Engineer: The target is an antibiotic biosynthesis monooxygenase from a Nitrospinota bacterium: MYIVMNRFQVAEGREGEFEEIWRTRDSYLKEVDGFREFNLLRGEGGDFISHTIWESKSAFEGWVGSDAFHKAHSRASETPPDIFAGPAKVSMYDVLMTQTK

The starting binder is a nanobody: EVQLQASGGGLVQPGGSLRLSCAASGIDLDDYLVSWYRQAPGKQREVVATISLGGRPYYQDSVEGRFTISRDMAKNTVYLQMNSLKPEDTAVYFCNALDYSGFPPPYWGQGTQVTVSS

Structure prediction before any mutation:
Amino acid sequence: MYIVMNRFQVAEGREGEFEEIWRTRDSYLKEVDGFREFNLLRGEGGDFISHTIWESKSAFEGWVGSDAFHKAHSRASETPPDIFAGPAKVSMYDVLMTQTK
Amino acid sequence: EVQLQASGGGLVQPGGSLRLSCAASGIDLDDYLVSWYRQAPGKQREVVATISLGGRPYYQDSVEGRFTISRDMAKNTVYLQMNSLKPEDTAVYFCNALDYSGFPPPYWGQGTQVTVSS
């Protein structure tokens, strides 16, 4: 399993607007082979993480090169640039251990 | 303020070459997936090439072998080298800095016109 996280720094007072963009956007992830789970995480102080779980690194890379990925990014939802307090950061991890109830 | 500037378009003959540039300020393009898109008259915008965080390129089938996407980290710039140009490559070309989540990013550049005609 492979996890990809994008960490966003959302400007003070713009958190609800950021959340609404996620809620109303077209998501193509449900159609992607090897996609497992998406979570939008809210932290304190404008900290947000989009958290995705993939069957493998290859499945994630297959999505990045896919038509579905580019459709998700190519529709100009004209996100106001000032919604962000800074640039996003990406982190990628192999899952070494999983425990479920 | 984040700005993306696409440039390098022009008029060329079939078989010719152009190099497009996407220069950024306000963000480090090395932290983003950068894509070139094109839109021909009366058609939907389509992805042409993408370069990922690790420098791995992806190409649309119709341009693979002819186009090369690359990155100059010192200049915070991504390039699209277009060789063996064909009339069907005629379009307005756009660059965009993408995150890996599918969030529609606000960093669209202005387009640059590429015209390939005999």

How does it sit?

Analyst: The structures are predicted, and every verdict on binding is computed from them rather than measured. Numbering runs sequentially along each chain, without an antibody scheme.

The binder's CDR3 lies against target strands and helices, meeting hydrophobic residues such as Phe8, Trp22, Phe60 and Phe84. CDR1 reaches target Ala88, Val64 and Phe69, while CDR2 and the framework meet the stretch from Glu61 to Ser74.

Engineer: Does mutating binder proline 105 to valine make a better binder?

Analyst: Yes, it is predicted to be better and becomes the running best. In CDR3, proline rests against target His73, whereas valine meets Phe84. Binder Asp31 gains contacts with target Lys89 and Val90, although binder Gly102 loses a backbone hydrogen bond to His73. A branched hydrocarbon probably suits the Phe84 ring.

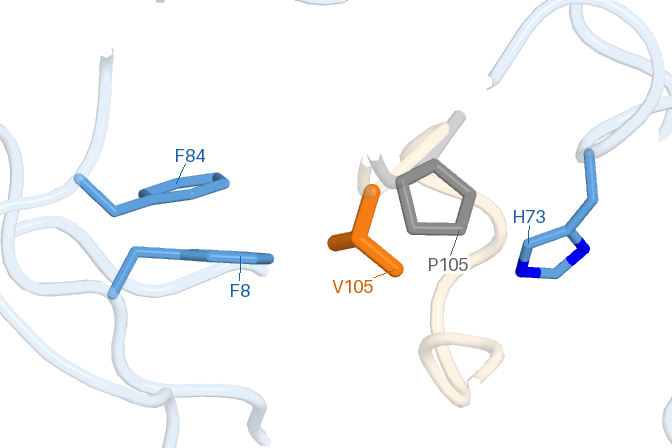
Proline 105 to valine, with the old side chain gray, the new one orange, and target Phe8, His73 and Phe84 blue. Only one of the repeated predictions is pictured each time, with dashes for its possible hydrogen bonds; the text follows the consensus of the predictions, so the two can differ.

Engineer: Could leucine 53 to arginine, in CDR2, boost binding?

Analyst: Yes, predicted binding improves, and the mutation is kept. Leucine touches target Met92, while arginine lies against Val90. Binder Tyr58 gains a hydrogen bond to target Asp67, though CDR3 loses hydrogen bonds to Ser50, Trp63 and His73. Arginine's long stem may preserve packing while its charged tip tolerates water, but these mixed changes offer no single explanation.

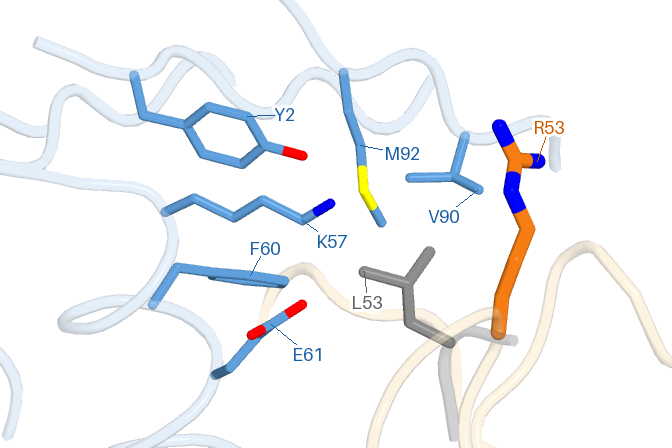
Leucine 53 to arginine, with target Phe60, Glu61, Val90 and Met92.

Engineer: If we introduce glycine 102 to threonine in CDR3, should we expect improvement?

Analyst: No, expect a steep decline. Glycine only grazes target Trp22, Arg25 and His73, and with threonine the binder has no reliable placement. There may be little room for a side chain, or the loop may need a backbone shape that glycine adopts more easily.

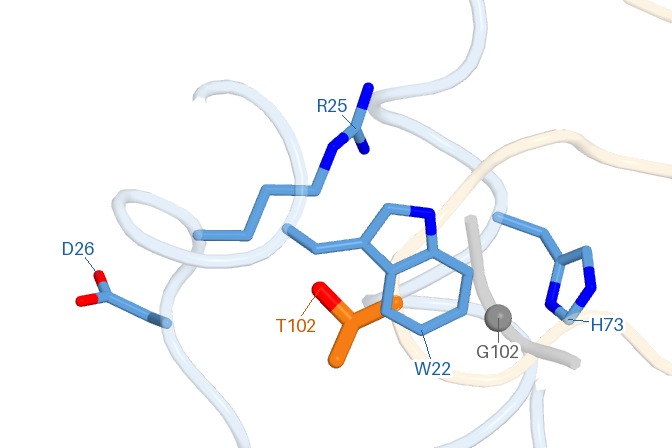
Glycine 102 to threonine, with target Trp22, Arg25, Asp26 and His73.

Engineer: Is the variant with leucine 33 to glycine, in CDR1, better than the running best?

Analyst: No, it is predicted to be far poorer. Leucine leans on target Phe69, and the glycine variant finds no convincing fit. Removing the side chain probably leaves that ring uncovered and loosens the loop.

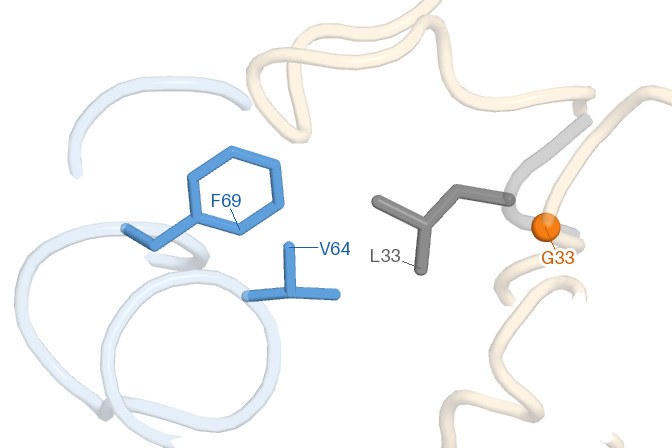
Leucine 33 to glycine, overlaid on the earlier pose, with target Val64 and Phe69.

Engineer: Could serine 101 to glutamate, in CDR3, strengthen binding?

Analyst: No, it is expected to weaken binding greatly. Serine nestles against target Asn6, Phe8 and Trp22, while glutamate leaves the binder's position uncertain. A longer, charged side chain is probably costly to bury in this partly aromatic space.

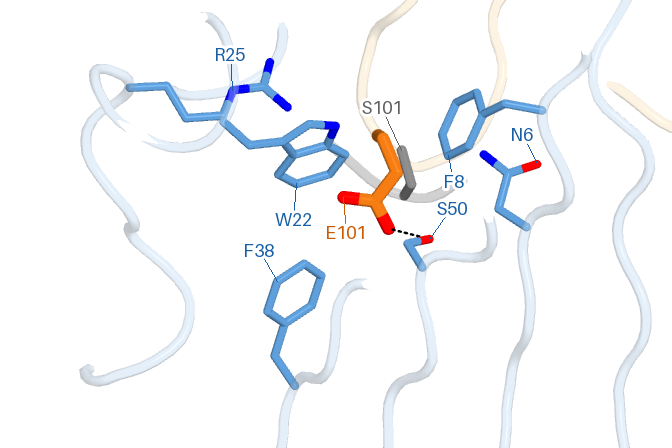
Serine 101 to glutamate, with target Asn6, Phe8, Trp22 and Ser50.

Engineer: Should we expect a gain from tyrosine 107 to methionine, at the end of CDR3?

Analyst: No, expect a large decline. Tyrosine sits against target Pro81, but methionine holds no consistent contact, and the binder shifts. Binder Asp31, Tyr37 and Thr50 lose their packing against target Val90, Ser74 and His70, respectively. Aromatic rings pair well with proline, and a flexible chain may not steady the binder in the same way.

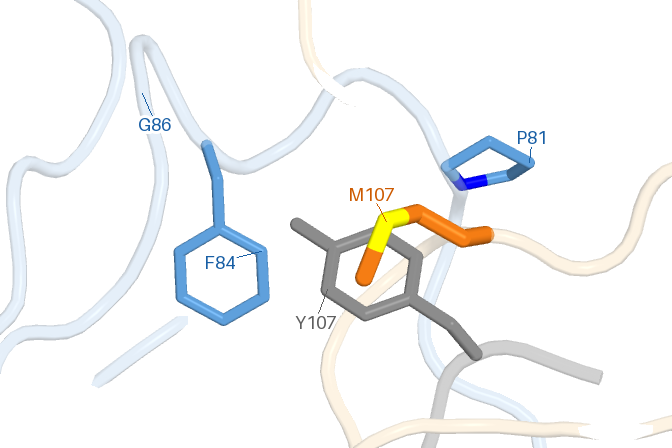
Tyrosine 107 to methionine, with target Pro81, Phe84 and Gly86.

Engineer: Does aspartate 99 to threonine, in CDR3, give a better binder?

Analyst: No, a much poorer one is predicted. Both residues touch target Phe8, so the direct contact does not explain it. Elsewhere, binder Ser101 and Pro104 lose contact with target Phe8 and Ile21, and binder Trp108 loses a hydrogen bond to the Ser77 backbone, although binder Gly102 regains its bond to His73. Aspartate may help hold the loop's shape.

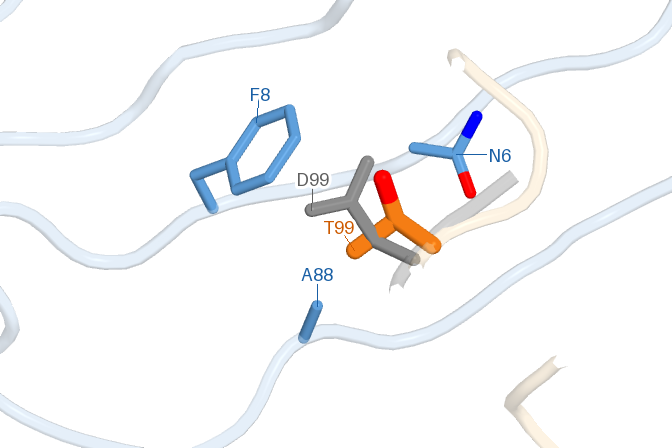
Aspartate 99 to threonine, with target Asn6, Phe8 and Ala88.

Engineer: Could binder valine 105 to glycine boost binding?

Analyst: No, predicted binding falls sharply. In the running best, valine touches target Pro81 and Phe84, and with glycine no dependable pose emerges. Both proline and valine offer a nonpolar surface and restrain the backbone, so losing either property could be responsible.

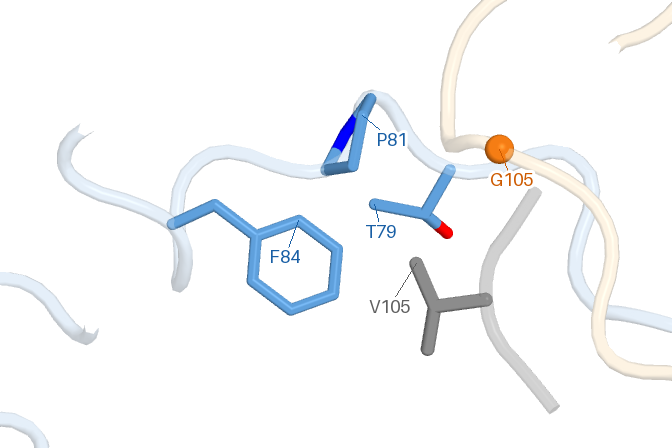
Valine 105 to glycine, overlaid on the earlier pose, with target Thr79, Pro81 and Phe84.

Engineer: If we change glycine 102 to tyrosine, should the binder improve?

Analyst: No, expect a severe decline. Glycine's light touch on target Trp22, Arg25 and His73 gives way to an unsettled complex. An aromatic neighborhood need not have space for another ring, and this result, like threonine's, suggests a tight fit or a demanding backbone turn.

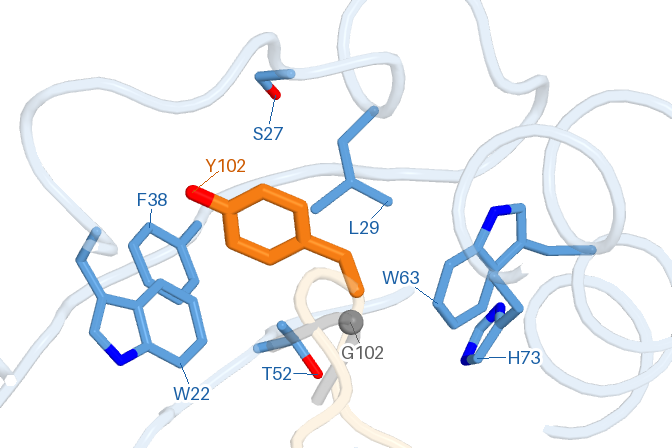
Glycine 102 to tyrosine, with target Trp22, Leu29, Phe38, Trp63 and His73.

Engineer: Is the variant with phenylalanine 103 to lysine, in CDR3, a better binder?

Analyst: No, it is modelled as far poorer. Phenylalanine sits among target Phe8, Phe18, Ile21, Trp22, Ile83 and Phe84, whereas the lysine variant cannot be placed with confidence. The mutation probably removes a hydrophobic anchor and asks an oily pocket to accept a charge.

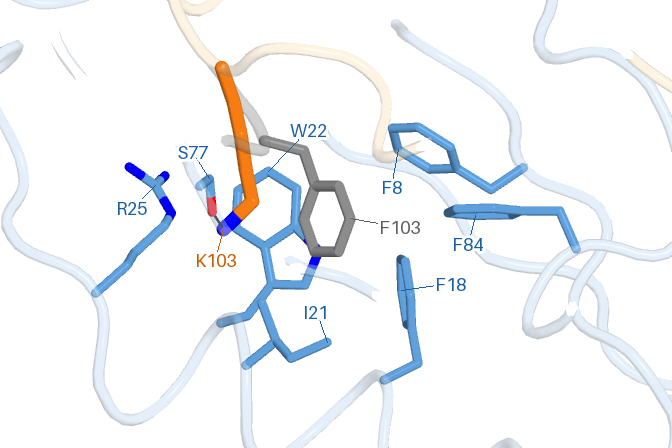
Phenylalanine 103 to lysine, with target Phe8, Phe18, Ile21, Trp22 and Phe84.

Engineer: Could binder tyrosine 107 to phenylalanine tighten binding?

Analyst: No, it is expected to reduce binding. The contact with target Pro81 goes, and phenylalanine finds no lasting partner. Binder Phe103 gains target Thr79, but binder Ile27, Asp31 and Tyr37 lose packing against Pro87, Val90 and Ser74. The decline is smaller than with methionine, suggesting that both ring and hydroxyl contribute, though the contacts show no specific role for the hydroxyl.

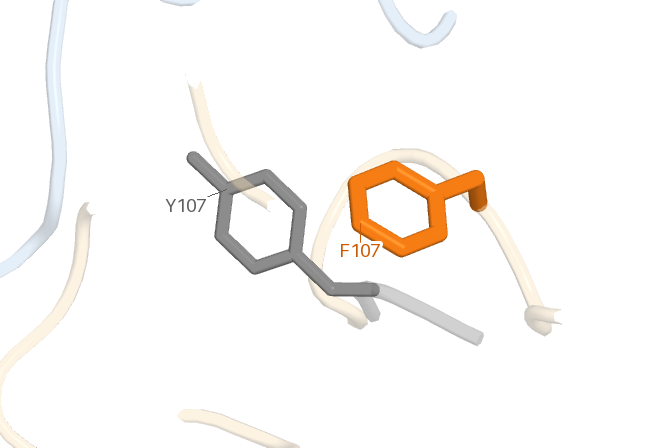
Tyrosine 107 to phenylalanine, with the old binder overlaid on the new pose and no target residue near enough to draw.

Engineer: If we introduce leucine 33 to valine, should we expect the binder to improve?

Analyst: Yes, a large improvement is expected, and this becomes the running best. Leucine touches target Phe69, while valine meets both Phe69 and Val64. Binder Tyr37 trades its contact with target Ser74 for a hydrogen bond to His70. Binder Tyr58 switches its hydrogen bond from target Asp67 to the Glu61 backbone and settles against Val64, while binder Asp31 loses packing against Val90. The shorter side chain may let this face seat better while keeping the hydrophobic surface that glycine lacks.

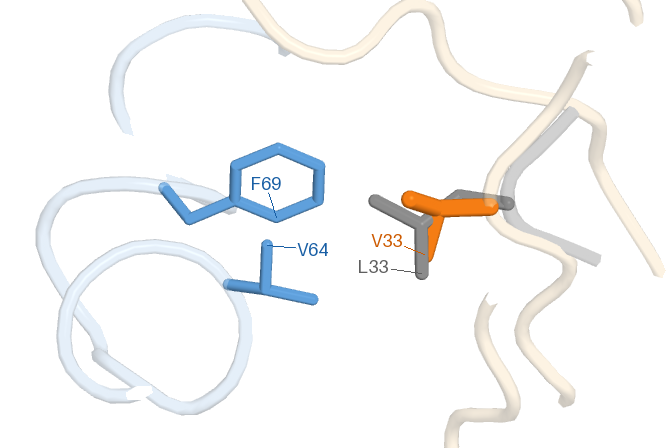
Leucine 33 to valine, with target Val64 and Phe69.

Engineer: Does binder tyrosine 107 to tryptophan beat that running best?

Analyst: No, they are predicted to be on par, so tyrosine stays. Tyrosine now only brushes target Phe84, whereas tryptophan rests against Pro81 and Phe84. Binder Asp31, Phe103 and Pro104 also gain contacts, but binder Ile27 and Tyr32 lose their hold on target Pro87 and Ala88. The gains and losses seem to cancel.

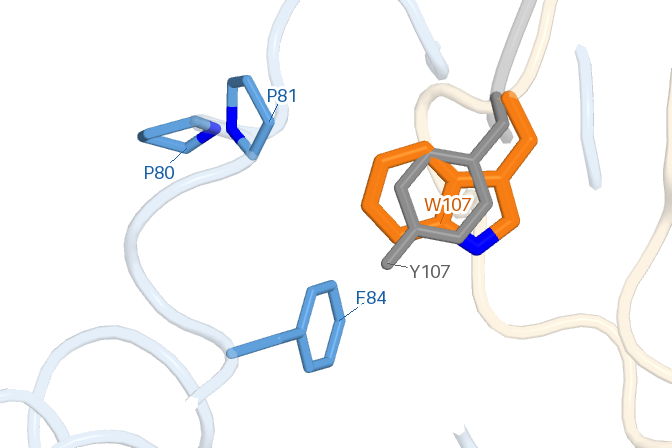
Tyrosine 107 to tryptophan, with target Pro80, Pro81 and Phe84.

Engineer: With Val33 now in the binder, could glycine 102 to threonine boost binding?

Analyst: No, predicted binding again drops steeply. Glycine skims target Trp22, Arg25, Trp63, Ala72 and His73. Threonine presses against Trp63 and Ala72, and its backbone hydrogen-bonds to Arg25. However, binder Asp99 and Tyr100 lose hydrogen bonds to target His73 and Trp63, and binder Tyr32 loses packing against Ala88. The added bulk appears to make contacts at its neighbors' expense.

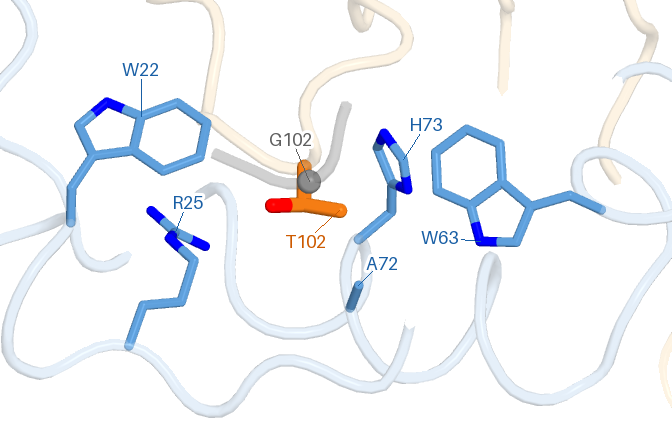
Glycine 102 to threonine, with target Trp22, Arg25, Trp63, Ala72 and His73.

Engineer: Should we expect improvement from tyrosine 100 to leucine, in CDR3?

Analyst: No, expect a large decline. Tyrosine lies against target Phe60, Val64, Val90 and Met92, while its backbone hydrogen-bonds to Asn6 and Trp63. With leucine, no trustworthy arrangement appears. Hydrophobicity alone seems insufficient, and the site probably needs the ring's reach and flat shape.

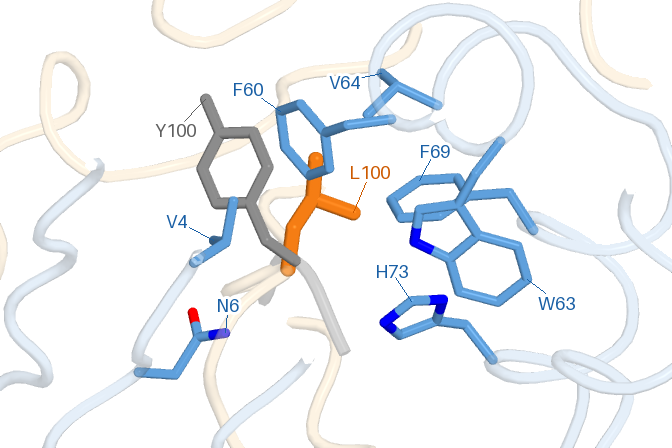
Tyrosine 100 to leucine, overlaid on the earlier pose, with target Asn6, Phe60, Trp63 and Val64.

Engineer: Is the variant with arginine 56 to leucine, in CDR2, better than the running best?

Analyst: No, it is predicted to be poorer. Arginine lies along target Glu61 and forms a salt bridge with it, while leucine makes no persistent contact. Binder Arg53 and Tyr58 also lose packing against target Met92 and Val64. The charge pair probably helps hold CDR2 in place.

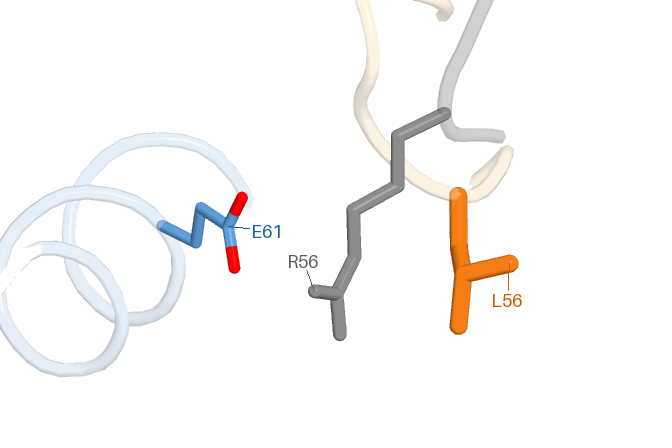
Arginine 56 to leucine, with target Glu61.

Engineer: Which design comes out best overall?

Analyst: The one combining proline 105 to valine, leucine 53 to arginine and leucine 33 to valine. It is predicted to bind far better than the start, with a confidently modelled interface. Its sequence is: EVQLQASGGGLVQPGGSLRLSCAASGIDLDDYVVSWYRQAPGKQREVVATISRGGRPYYQDSVEGRFTISRDMAKNTVYLQMNSLKPEDTAVYFCNALDYSGFPVPYWGQGTQVTVSS

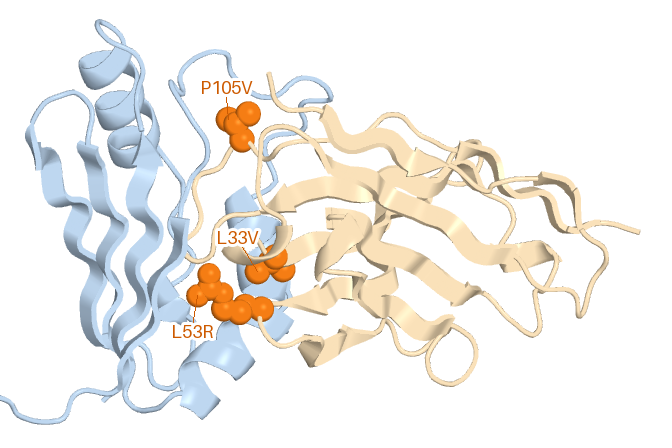
The whole final complex, with the target pale blue, the binder pale orange and the side chains that differ from the start as orange spheres.

Engineer: What does this target want from a binder?

Analyst: The predictions favor aromatic anchors in CDR3: Phe103 in the pocket around target Phe8, Phe18 and Trp22, and Tyr100 against target Phe60, Val64, Val90 and Met92. Beside these anchors, they favor keeping Asp99, a small polar Ser101 that hydrogen-bonds to target Asn6 and Ser50, and glycine at 102.

Compact hydrophobic valines do best at binder positions 33 and 105, while tyrosine or tryptophan serves at 107. In CDR2, the predictions favor Arg53 beside target Val90 and Met92, and a positive Arg56 opposite target Glu61.

They disfavor glutamate at binder position 101, lysine at 103, added bulk at 102, and glycine at 33 or 105. They also argue against leucine at 56 or 100, threonine at 99, and methionine or phenylalanine at 107.